Interviewer: What surface does this binder cover?

Designer: A largely hydrophobic face of the β-sheet in a bacterial DUF503 domain-containing protein. The binder, 72 residues long, lays two helices across it. The structures are models, so every effect on binding is a prediction.

Interviewer: The target sequence is MQISICKINARIYASHSLKEKRRVISSIKDKVSSKYKVSIAEVGFLDSPQLTEIGISIVSNRSKHSESVIDKVLEYIEGNFPSIEVIEIDRETIGGF

The starting binder is NEEEREILEEAIEEFEKIQKKIEELEREFERLVEEGGGDGEERIEYVEREIERYRRFAELLEEIIEQQLANQ

Each trial alters the parent, the best design so far. First, do E3D and R53Q reduce predicted binding?

Designer: Yes, sharply, leaving no reliable pose. In the parent, binder E3 rests against target K37, and binder R53 forms a salt bridge with target E92. Glutamine cannot keep that charge pair, a plausible cause, though shortening E3 may contribute.

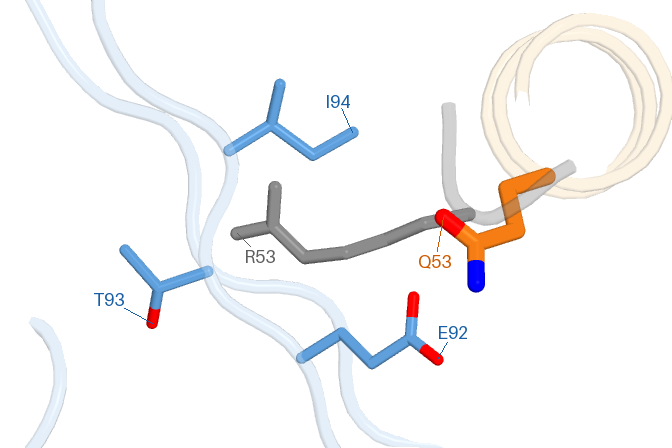
R53Q near target E92, T93 and I94, with old side chains gray, new ones orange and target residues blue. Throughout, dashed lines are the polar contacts of just the one model drawn; the text follows the consensus of the predictions, so the two can differ.

Interviewer: Do E14G, I64Q and Q68M reduce affinity?

Designer: Yes, predicted affinity collapses, and placement becomes uncertain. The parent's E14 touches target I3 and V59, its I64 packs against I5, S39, G55 and I56, and its Q68 hydrogen-bonds to the I40 backbone. These replacements remove a side chain, make a packing residue polar and forfeit that bond, so blame is hard to assign.

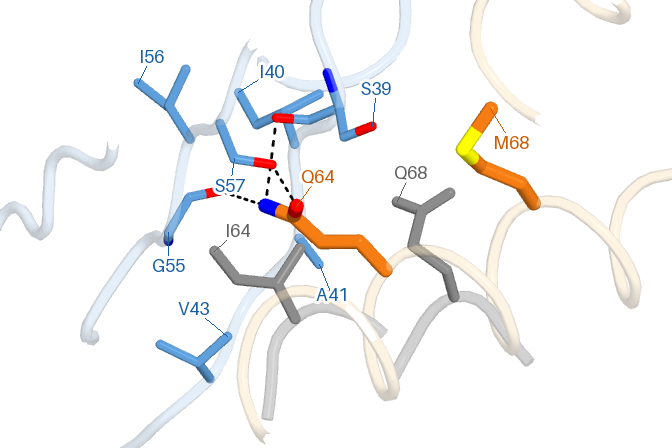
I64Q and Q68M near target S39, I40, G55 and I56.

Interviewer: Good or bad for binding: E3Q with R53Y?

Designer: Very bad, in the prediction, with no convincing pose. Both replacements remove charges facing opposite ones on the target, K37 and E92. Tyrosine offers bulk but no salt bridge.

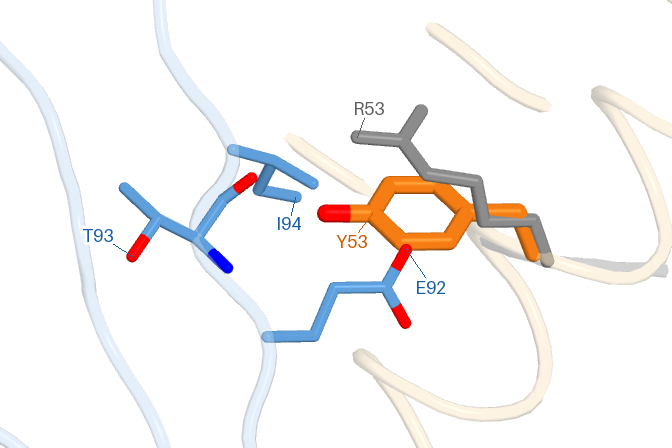
R53Y laid onto the parent's pose, near target E92, T93 and I94.

Interviewer: Would E10D and I18V hurt how the binder sticks?

Designer: Yes, they're predicted to hurt greatly, leaving docking unresolved. In the parent's first helix, E10 grazes target V59 and I18 leans on target F97. Each loses just one carbon, so the contacts hardly explain such a large effect.

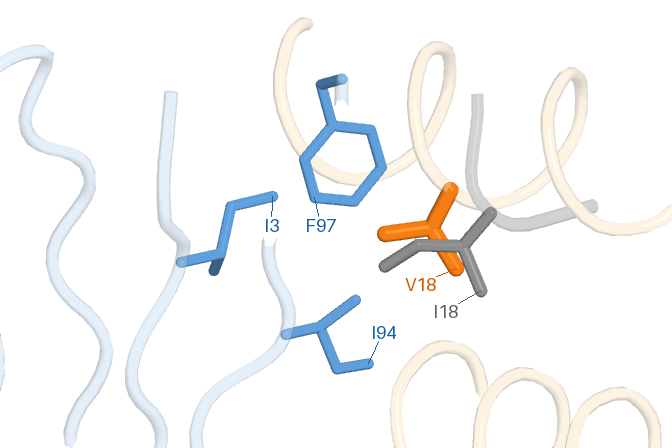
I18V near target I3, I94 and F97.

Interviewer: Do E63F and N71Q reduce binding?

Designer: Yes, predicted binding drops steeply, without a dependable pose. The parent's E63 lies against target V43, while its N71 only brushes K29. A rigid ring may fit poorly beside V43, but it isn't tested alone.

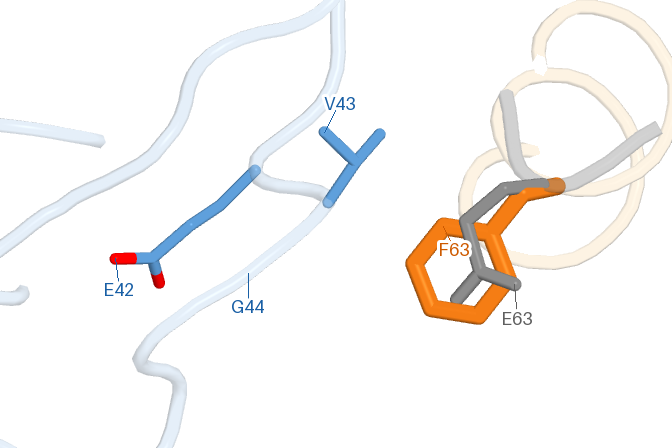
E63F near target E42, V43 and G44.

Interviewer: Do R53H, E63Y and I64V lower affinity?

Designer: Yes, modelled affinity falls drastically, and the binder finds no clear position. Histidine is short and mostly neutral, a poor partner for target E92. Another ring faces target V43, and valine offers less to pack near G55. Any could matter.

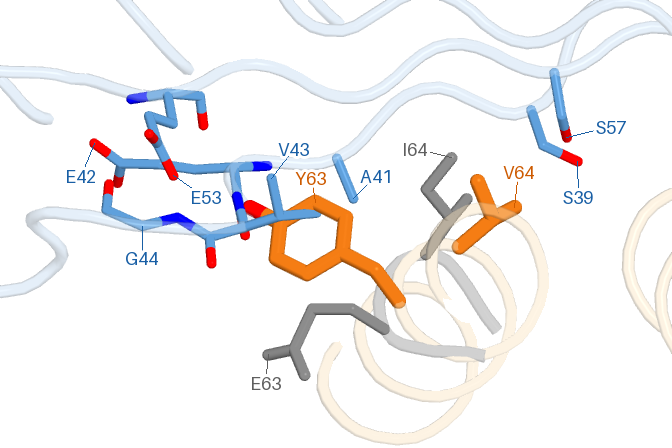
I64V and E63Y laid onto the parent's pose, near target S39, A41 and V43.

Interviewer: Good or bad for binding: E10A with F57V?

Designer: Good, by prediction, and this becomes the parent. Binder A10 grazes target V59, as glutamate did. At binder position 57, valine keeps target I5, E92 and I94 but gives up I3 and T93. Perhaps the smaller side chain seats the helix more comfortably, or alanine stabilizes the first helix.

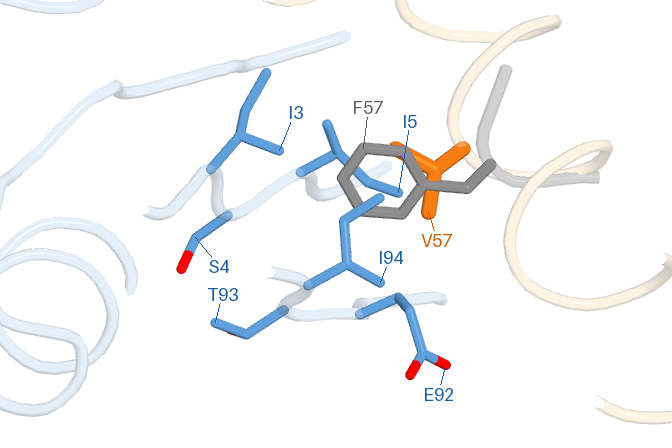
F57V near target I3, I5, E92, T93 and I94.

Interviewer: Would E14K, Y54I and L60Q hurt binding?

Designer: Yes, they're expected to hurt badly, with no trustworthy pose. The parent's Y54 covers target I94 and F97, and its L60 meets I5, K7 and V43. Losing the ring and making position 60 polar could weaken that hydrophobic packing, while E14K reverses a charge beside target V59.

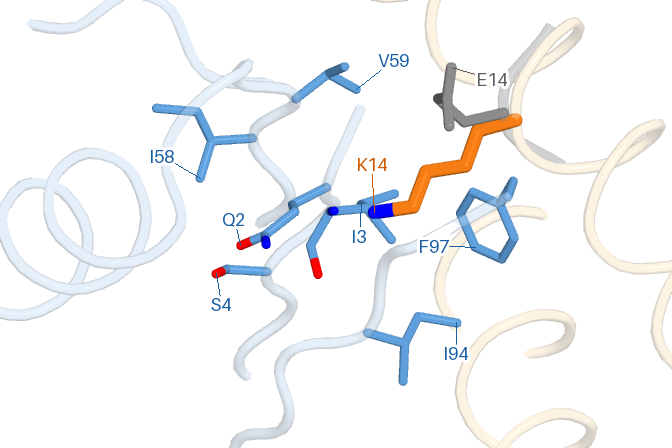
E14K laid onto the parent's pose, near target I3, V59 and F97.

Interviewer: Do E63D and Q67G reduce binding?

Designer: No, predicted binding holds, and the parent stays. Binder D63 still meets target V43, while G67 largely lets go of A41. Binder L61 and I64 pick up target I5, and I7 loses S39, so the changes may offset one another.

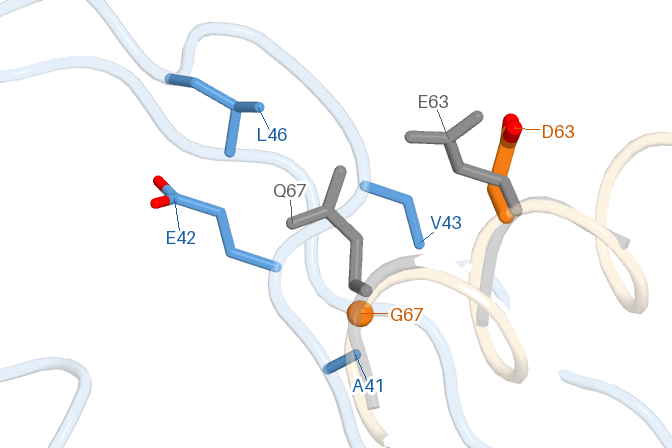
Q67G and E63D near target A41, E42 and V43.

Interviewer: Do A11T and E63K reduce affinity?

Designer: No, predicted affinity increases, and both carry forward. Binder A11 scarcely reached target S39, whereas threonine's hydroxyl hydrogen-bonds to it. Binder K63 keeps the contact with target V43, and L61 gains I5. The new bond is an appealing explanation, though the replacements arrive together.

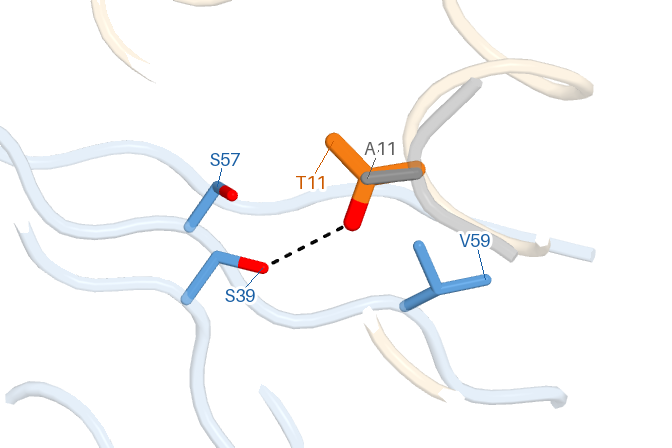
A11T near target S39, S57 and V59.

Interviewer: Good or bad for binding: E3V, Y54F and I64F?

Designer: Very bad, the models say. Binder V3 loses the parent's salt bridge to target K37, while F54 still covers I94 and F97. Binder F64 spreads onto target I40, A41, V43 and S57, yet I7 loses K37 and S39, and T11 loses its hydrogen bond. The ring may displace the first helix, so touching more needn't mean fitting better.

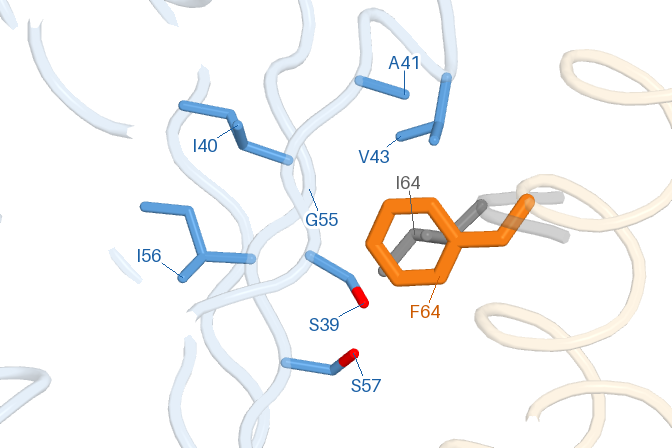
I64F near target S39, I40, A41, V43 and S57.

Interviewer: Would E14G, K21Q and V33I hurt binding?

Designer: No, they should help, actually, and this is the new parent. Binder position 14 trades packing against target V59 for light contact with M1 and I3. Binder Q21 reaches target F97, which lysine wasn't steadily touching, and position 33 stays off the interface. Binder E13 and K17 gain target M1, and I18 gains I3, so glycine may let the helix settle closer. Its earlier appearance in a poor trial involved different companions and a different parent.

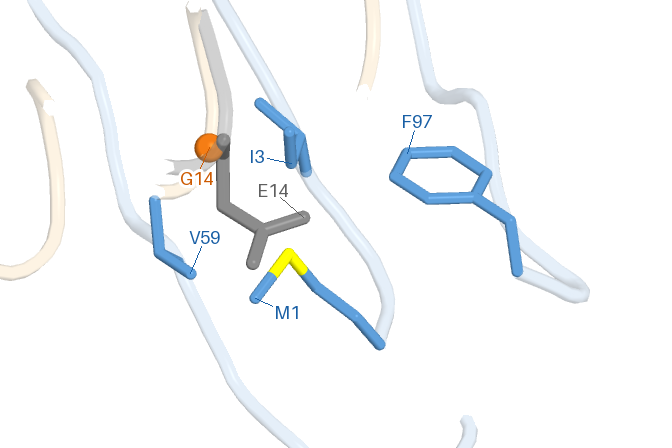
E14G near target M1, I3, V59 and F97.

Interviewer: Do E3F and I64Y reduce binding?

Designer: Yes, predicted binding falls. Binder F3 touches target K37 without a salt bridge, though E6 supplies one. Binder Y64 keeps target S39 and gains I40 but leaves G55 and I56. T11's hydrogen bond disappears again, and L60 and L61 lose some packing, suggesting that a ring at 64 disturbs its neighbors.

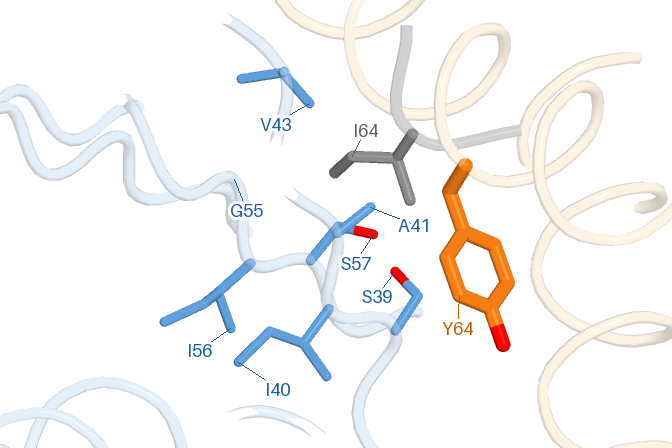
I64Y near target S39, I40, G55 and I56.

Interviewer: Do G14V, V57D and L61N reduce affinity?

Designer: Yes, computed affinity plunges, and no pose is convincing. The parent's V57 and L61 cover target I3, I5 and I94. Burying polar groups there is probably costly, especially an aspartate beside target E92. Valine at binder position 14 may also crowd target M1 and I3.

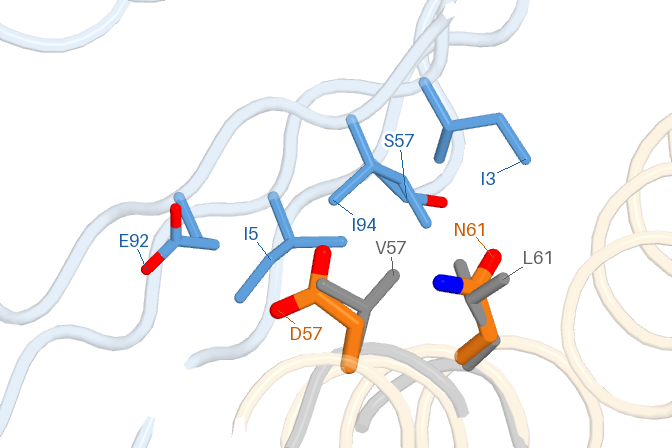
V57D and L61N laid onto the parent's pose, near target I3, I5, E92 and I94.

Interviewer: Good or bad for binding: K17A, Q21E and Q67A?

Designer: Neither, as predicted, so the parent stands. Binder A17 still touches target M1 and F97, and E21 keeps F97, suggesting that neither spot needs a particular charge. Binder A67 loosens its contact with target A41, at no evident cost.

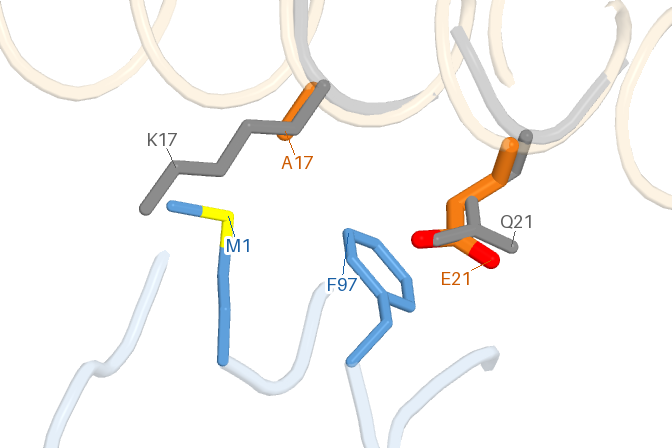
K17A and Q21E near target M1 and F97.

Interviewer: Would E3T, A10V and K63L hurt binding?

Designer: No, likely no real effect, and they aren't kept. Binder T3 loses the salt bridge to target K37, V10 packs more fully against V59, and L63 retains V43. Either that bridge is dispensable or the added packing compensates.

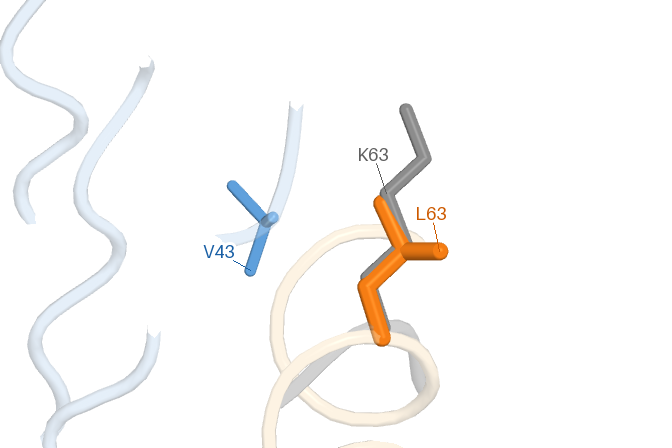
K63L near target V43.

Interviewer: Do A10E, I44L and Q68E reduce binding?

Designer: No, modelled binding holds, and the parent remains. Binder E10 grazes target V59 as alanine did, and position 44 stays away from the target. Binder E68 loses the hydrogen bond to the target's I40 backbone, so that bond seems optional. Tolerating glutamate at 10 also hints that F57V drove the earlier gain.

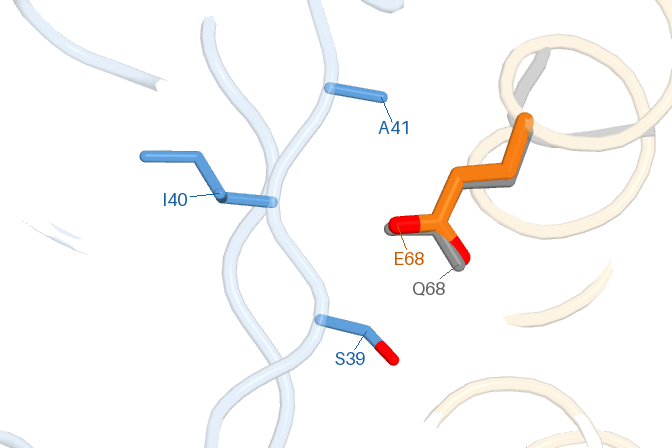
Q68E near target S39, I40 and A41.

Interviewer: Which design comes out best?

Designer: The one carrying E10A, A11T, E14G, K21Q, V33I, F57V and E63K, predicted to bind far better than the start.

Its sequence is NEEEREILEATIEGFEKIQKQIEELEREFERLIEEGGGDGEERIEYVEREIERYRRVAELLEKIIEQQLANQ

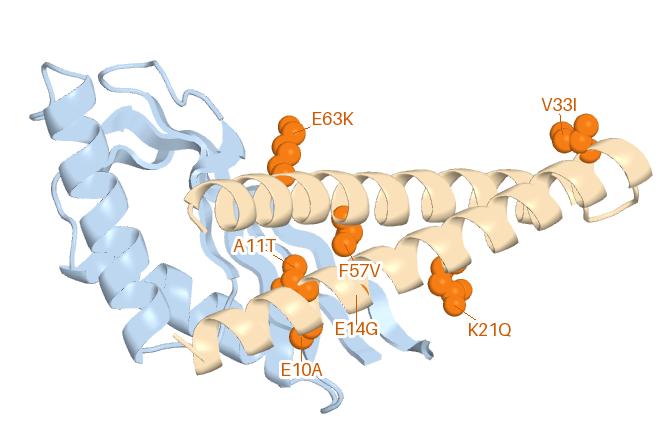
The final complex, with the target pale blue, the binder pale orange and side chains that differ from the start as orange spheres.

Interviewer: What does this target want from a binder?

Designer: The predictions favor moderately sized hydrophobic side chains at the center: binder V57, L60, L61 and I64 over target I3, I5, G55 and I94, with I18 and Y54 toward I94 and F97. Around them, they favor binder R53 pairing with target E92, I7 against K37 to S39, a hydroxyl at 11 for S39, and glycine at 14 near M1 and I3. Binder positions 17, 21, 67 and 68 look more forgiving, and 63 accepts charged or aliphatic residues.

They disfavor polar groups in the center, rings at 63 or 64, and replacing R53. Since every trial combines replacements, each preference for a single position remains an inference.